User: What surface does this nanobody cover on its target, a transcriptional regulator from Brevibacterium sediminis?

Target: MIHSSIRLQVRAVLVASASPVRFSKVQTALGITDSHLSKNVGVLLDAGYADQSKHSAQEGARSHSVTMLALTSEGRTAYRGHAAWLEHLTRARAQS

Starting nanobody: EVQLVESGGGLVQAGGSLRLSCVASGISSSIFLMAWYRQPPGNERDWVATIVGDRTNYADSVKGRFTVSRDNAKNTLYLQMNSLEPEDTATYYCWDFFSDIWGQGTLVTVSS

In silico complex, binder last:
């Protein structure tokens, strides 16, 4: 039960973004551990609902790998009951 | 540039209530995806609650006692804290998803 609720929350955050989101930013948005998010993302990846990719990122003088997450078309279609707040997010960003 | 300013912290007796405010400036007219965190003295920053559109989610330790709300006309996020316990003592921070900016925090002290 708690795992399915977290996967719904992960989808909500990813649906809210027009572009891929850093793994760590999804963690901050949901307040969950690395391993907890990784398990739930794995389920979404296996189902074909999400994609991940690794990118190099520079932080000061350091370079390190950053995991980016996004929903697939199938993942967005499977996400039900959240159309209203997605429209709200779209209006909020357009009003900036 | 986005700036977040928390206020409303203070000293309160156990069982009491406080309402924290986080005023956002430099954003558009809407608060959409924001979170509250807290840092107890000498400890790591812990997640408290997140608002995403009309949905709210809470840490188990605060569920049923804390409520997040927003007033988009004032660009203000609220955290209503009821039935406060000494373990709720912390500096409370707000965070904005889109800007990835943190506020400077407001101290809450709950005495027994």
């Amino acid at each position: 039960m708690i795992h399915s609720s977290i996967r719904l929350q992960v989808r909500a955050v990813l649906v809210a973004s027009a572009s891929p989101v850093r793994f760590s930013k999804v963690q901050t948005a949901l307040g969950i551990t690395d391993s907890h998010l990784s398990k739930n993302v794995g389920v979404l990846l296996d189902a074909g609902y999400a994609d991940q990719s690794k990118h190099s990122a520079q932080e000061g003088a350091r370079s390190h790998s950053v995991t980016m997450l996004a929903l697939t078309s199938e993942g967005r279609t499977a996400y039900r009951g959240h159309a209203a707040w997605l429209e709200h997010l779209t209006r909020a960003r357009a009003q900036s | 540039e986005v700036q977040l300013v928390e206020s409303g912290g203070g000293l309160v007796q156990a069982g009491g209530s406080l309402r924290l405010s986080c005023v956002a400036s430099g954003i558009s007219s809407s608060i959409f995806l924001m979170a509250w965190y807290r840092q107890p003295p000498g400890n790591e920053r812990d997640w408290v609650a997140t608002i995403v559109g009309d949905r709210t989610n809470y840490a188990d330790s605060v569920k049923g006692r804390f409520t997040v709300s927003r007033d988009n006309a004032k660009n203000t996020l609220y955290l209503q804290m009821n039935s406060l316990e000494p373990e709720d003592t912390a500096t409370y921070y707000c965070w904005d998803f889109f800007s990835d900016i943190w506020g400077q925090g407001t101290l809450v002290t709950v005495s027994s």

Model: It covers a mostly helical surface. The nanobody's CDR3 and nearby framework lie over the target's stretch from Lys25 to Gly31, with CDR3 also reaching Val13 and Val21, while CDR1 meets the target's Trp85, His88 and Leu89. Numbering runs sequentially along each chain, not by an antibody scheme. All structures and binding outcomes here are computed predictions, not measurements.

User: What happens if the nanobody's CDR1 takes Ser30 to Leu and Phe32 to Trp?

Model: The variant is predicted to bind about as well as the start, which remains the working design. Ser30 only grazes the target's Ala92, whereas Leu30 rests against His88. Trp32 keeps the old ring's contacts with the target's Trp85 and Leu89 but gives up His88, so the extra bulk seems mainly to redistribute the packing.

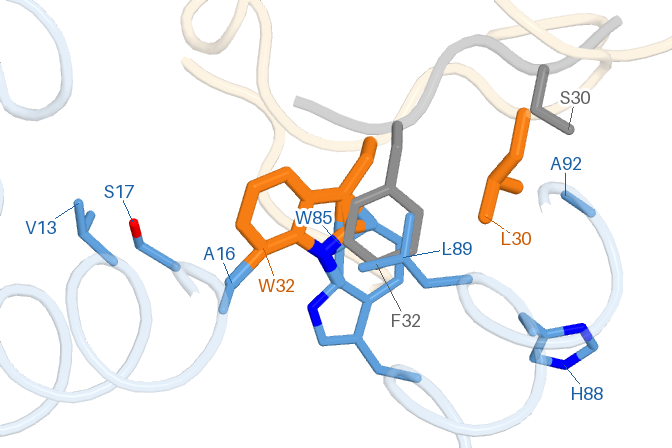
Ser30 to Leu and Phe32 to Trp, with old side chains gray, new ones orange, and target residues, including Trp85, His88 and Leu89, blue. These views use one predicted model apiece and draw its polar contacts as dashes; the text follows the consensus of the predictions, so the two can differ.

User: And Phe97 to Val, in CDR3?

Model: It is predicted to bind far worse. Phe97 lies against the target's Val13, Val21 and Lys25, and its backbone hydrogen-bonds to Lys25. With valine, no reliable binding pose emerges. The short, branched side chain probably cannot span the surface that the ring covers.

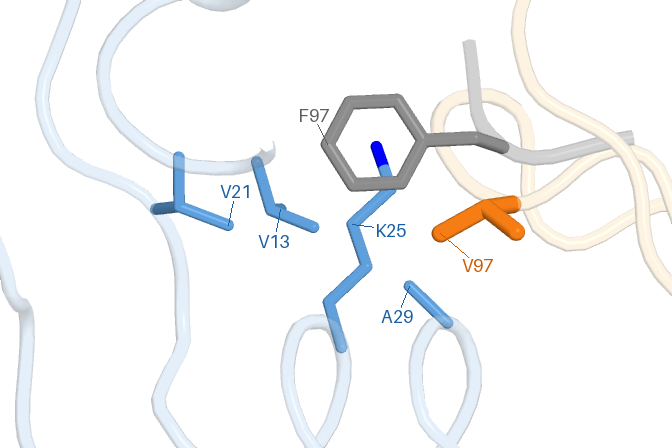
Phe97 to Val, laid onto the earlier pose, beside target Val13, Val21 and Lys25.

User: What about Phe97 to Gln?

Model: This too is far inferior by the score, and the nanobody cannot be placed with confidence. Glutamine reaches farther than valine, but its flexible, polar side chain is likely a poor substitute for a flat ring against the target's two valines.

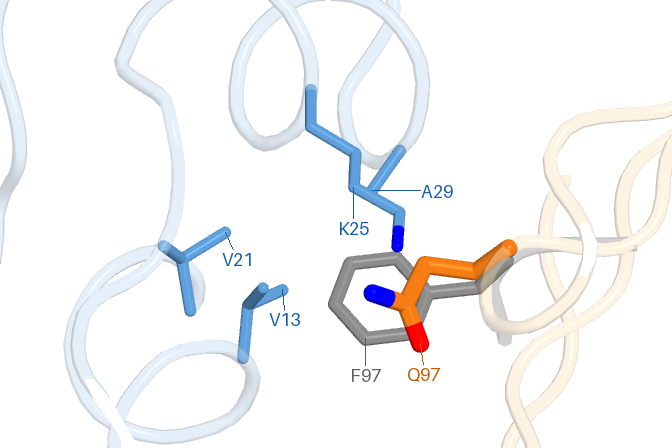
Phe97 to Gln, overlaid on the earlier pose, with target Val13, Val21, Lys25 and Ala29.

User: How does Leu33 to His, in CDR1, fare?

Model: Predicted binding is far worse. Leu33 only brushes the target's Ala16 and Ala29, yet the variant has no dependable pose. Such light contacts do not explain the loss, though a rigid, polar ring may fit badly there.

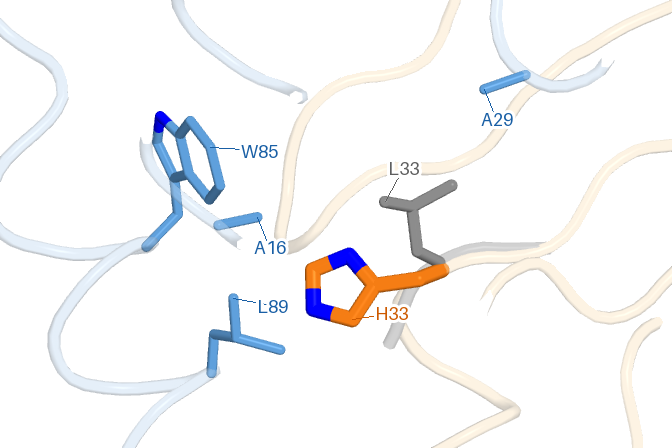
Leu33 to His, placed on the earlier pose, near target Ala16, Ala29, Trp85 and Leu89.

User: Suppose we combine Phe32 to Tyr with Phe97 to Tyr?

Model: The pair is far inferior by the score. The original rings sit on largely nonpolar patches, around the target's Trp85 and Val13 respectively, and adding a hydroxyl to each leaves the pose uncertain. Burying a hydroxyl without a partner could be costly, but neither change can be blamed alone.

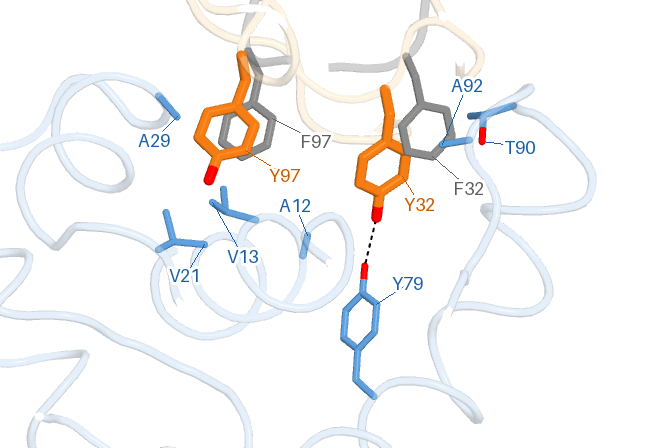
Phe32 to Tyr and Phe97 to Tyr, with target residues including Val13, Val21, Tyr79 and Ala92.

User: What does Phe32 to Glu do?

Model: It is predicted to bind better and becomes the working design. The ring's packing against the target's Trp85, His88 and Leu89 disappears, and glutamate finds no consistent partner. The contacts do not account for the gain, but they suggest that this ring is dispensable.

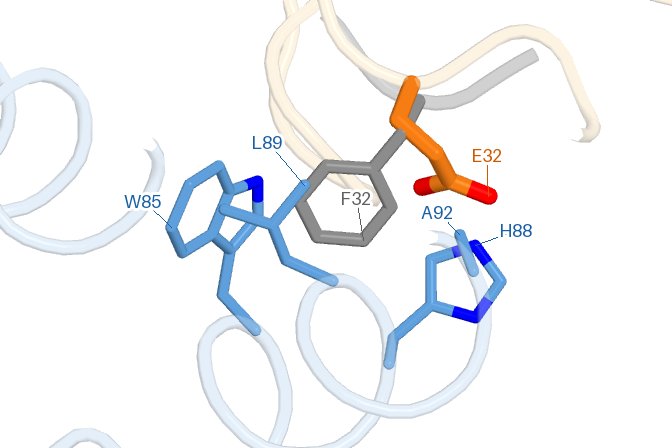
Phe32 to Glu beside target Trp85, His88, Leu89 and Ala92.

User: And Asn57 to Leu, in CDR2?

Model: This variant is superior by the score, so Leu57 joins Glu32 in the working design. Asparagine both touches and hydrogen-bonds to the target's Gln9, while leucine keeps only the packing. The pose shifts, and the nanobody's Arg55 gains a hydrogen bond to the target's Tyr79. The benefit may come from nonpolar contact, the new seating, or both.

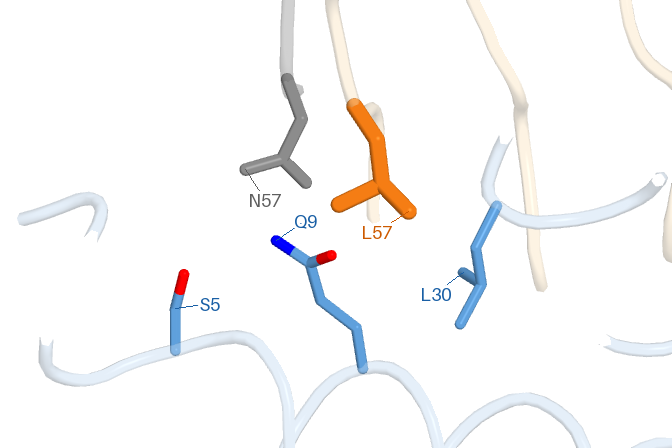
Asn57 to Leu near target Ser5, Gln9 and Leu30.

User: What if we then take Leu57 to Val?

Model: Predicted binding is essentially unchanged, and leucine stays. Valine also leans on the target's Gln9, suggesting that a smaller aliphatic side chain can do the same job.

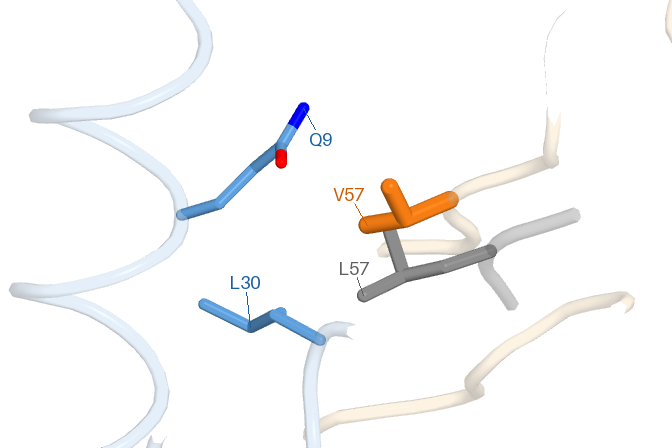
Leu57 to Val next to target Gln9 and Leu30.

User: How about Ser30 to Gly?

Model: It comes out about level by the score and is not kept. Neither residue has a lasting contact with the target in this pose, so removing the side chain apparently costs little.

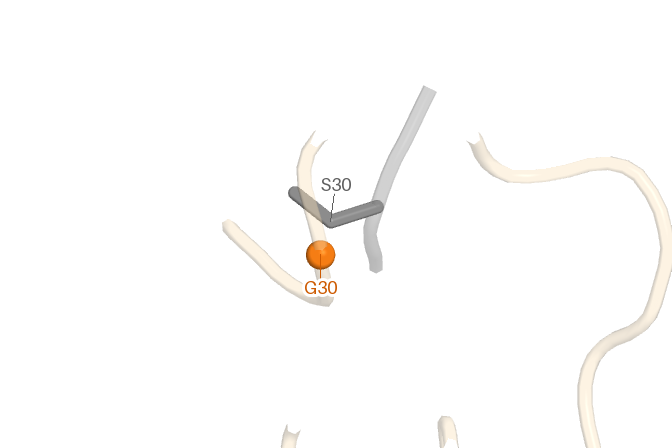
Ser30 to Gly, with no target residue close enough to be drawn.

User: What comes of Phe97 to Ile together with Phe98 to Ile?

Model: The variant is predicted to bind far worse. In the working design, Phe97 contacts the target's Val13, Val21, Lys25 and Ala29, while its CDR3 neighbor Phe98 just skims Ala16, Ser17 and Lys25. The two isoleucines yield no trustworthy pose. Hydrophobicity alone seems insufficient, and the loss fits the earlier changes at 97, although the share due to 98 is unknown.

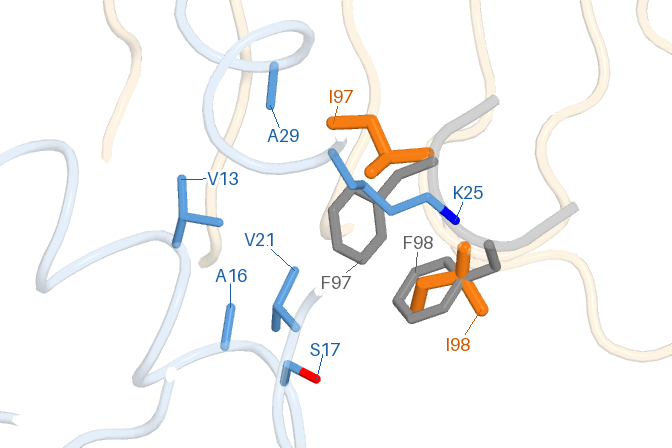
Phe97 to Ile and Phe98 to Ile, with target Val13, Ala16, Ser17, Val21, Lys25 and Ala29.

User: And Val52 to Pro, in CDR2?

Model: By the score, it is far inferior. Valine now sits against the target's Ala12, and proline holds no stable contact. Proline also restricts the backbone and lacks an amide hydrogen, so it may distort CDR2.

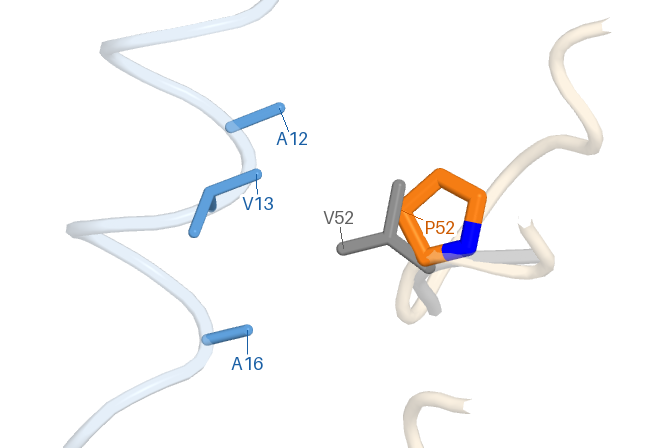
Val52 to Pro near target Ala12, Val13 and Ala16.

User: What about Val52 to Leu with Arg55 to Glu?

Model: Together they are predicted to bind better, and both enter the working design. Leu52 keeps the contact with the target's Ala12 and also reaches Gln9. Arg55 had touched the target's Leu8 and hydrogen-bonded to Tyr79; in a shifted pose, Glu55 bonds to Ser4 instead. Broader packing and the new bond may both help, but their effects are not separated.

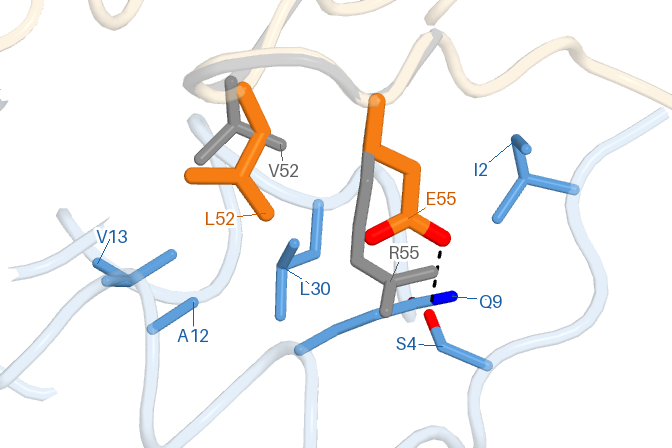
Val52 to Leu and Arg55 to Glu, with the old binder laid onto the new pose, near target Ser4, Gln9 and Ala12.

User: From there, what does Leu52 to Pro do?

Model: It is predicted to bind far worse. Proline touches the target's Gln9 but loses Ala12, the pose moves, and the nanobody's Glu55 loses its bond to the target's Ser4. Both proline variants give up Ala12, which supports the idea that this position helps seat CDR2.

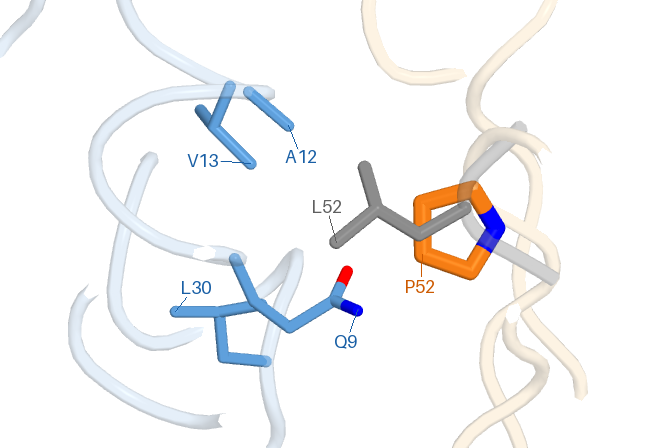
Leu52 to Pro beside target Gln9, Ala12, Val13 and Leu30.

User: How do Leu33 to Ile and Gly53 to Tyr fare together?

Model: They make little difference by the score, and neither is carried forward. Leu33 now rests on the target's Val13, whereas isoleucine only lightly meets Ala12, Val13, Ala16 and Ala29. In CDR2, Gly53 scarcely reaches the target's Trp85, while tyrosine lies against Ala12 and hydrogen-bonds to its backbone. A gain at one site might offset a loss at the other.

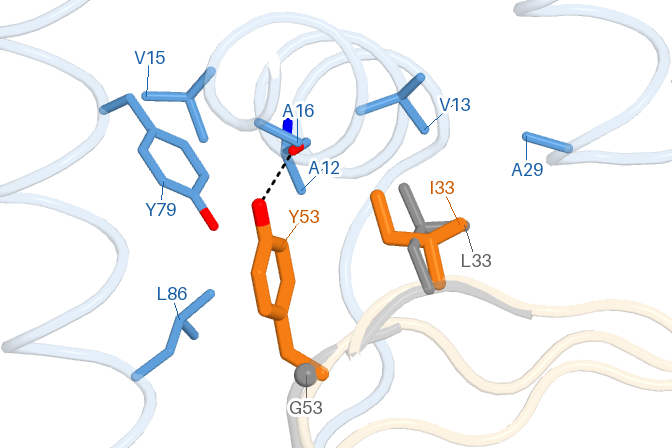
Leu33 to Ile and Gly53 to Tyr, with target residues including Ala12, Val13, Ala16 and Ala29.

User: And Ser29 to Arg, in CDR1?

Model: Predicted binding stays about the same, so serine remains. Serine contacts the target's Arg93 and arginine the adjacent Ala92, with no salt bridge appearing for the added charge.

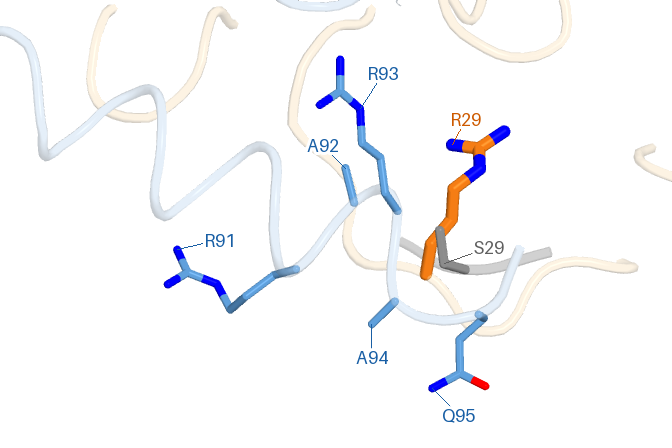
Ser29 to Arg beside the target's stretch from Arg91 to Gln95.

User: What happens with Leu57 to Glu?

Model: This variant is predicted to bind worse and is set aside. Glutamate still lies against the target's Gln9 and adds hydrogen bonds to it and to His3, but the nanobody's Leu52 loses its own contact with Gln9. The new bonds may not repay that lost packing and the cost of stripping water from a charge.

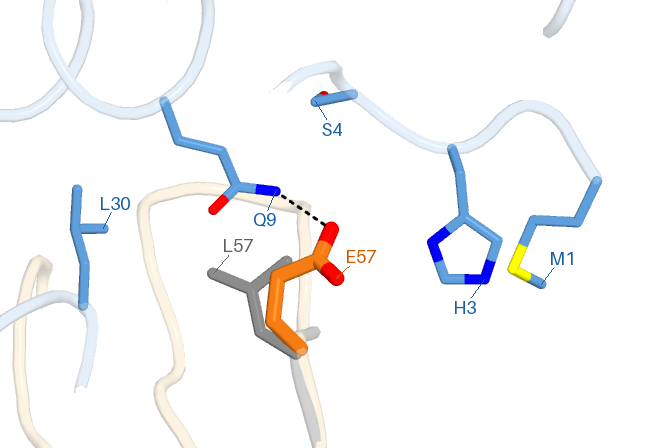
Leu57 to Glu near target His3, Ser4, Gln9 and Leu30.

User: Which design is best overall?

Model: The one carrying Phe32 to Glu, Val52 to Leu, Arg55 to Glu and Asn57 to Leu. It is predicted to bind far better than the start, with a confidently modelled interface.

Its sequence: EVQLVESGGGLVQAGGSLRLSCVASGISSSIELMAWYRQPPGNERDWVATILGDETLYADSVKGRFTVSRDNAKNTLYLQMNSLEPEDTATYYCWDFFSDIWGQGTLVTVSS

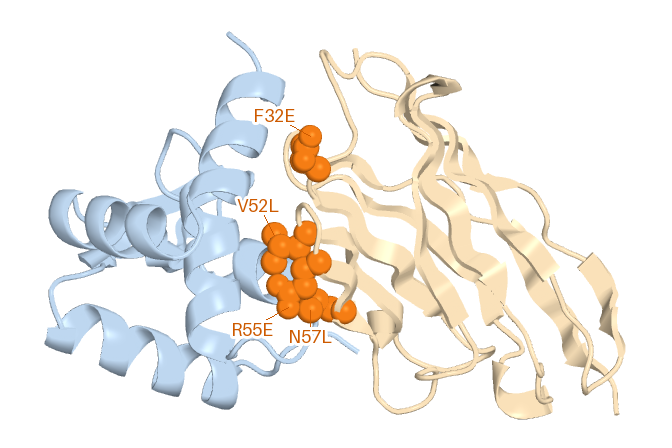
The whole final complex, with the target pale blue, the nanobody pale orange and the side chains that differ from the start as orange spheres.

User: So what does this target want from a binder?

Model: The predictions favor phenylalanine at nanobody position 97, against the target's Val13, Ser17, Val21 and Lys25. Nearby, the nanobody's Tyr37, Trp47, Trp95 and Trp102 cover the target's Lys25 to Gly31 stretch. Its Tyr37 and Thr50 hydrogen-bond to the target's backbone, and its Asp100 forms a salt bridge with the target's Arg22. These supporting residues are never varied, so their value is inferred from contacts alone.

In CDR2, the predictions favor aliphatic side chains around the target's Gln9 and Ala12: leucine or valine at 57, and leucine at 52 paired with Glu55, which reaches the target's Ser4. In CDR1, glutamate is preferred to phenylalanine at 32 and ends up against the target's Leu89, position 33 appears to suit an aliphatic residue, and 29 and 30 tolerate the changes tried.

They disfavor replacing Phe97, or placing histidine at 33, proline at 52, or asparagine or glutamate at 57, where extra hydrogen bonds do not bring better predicted binding.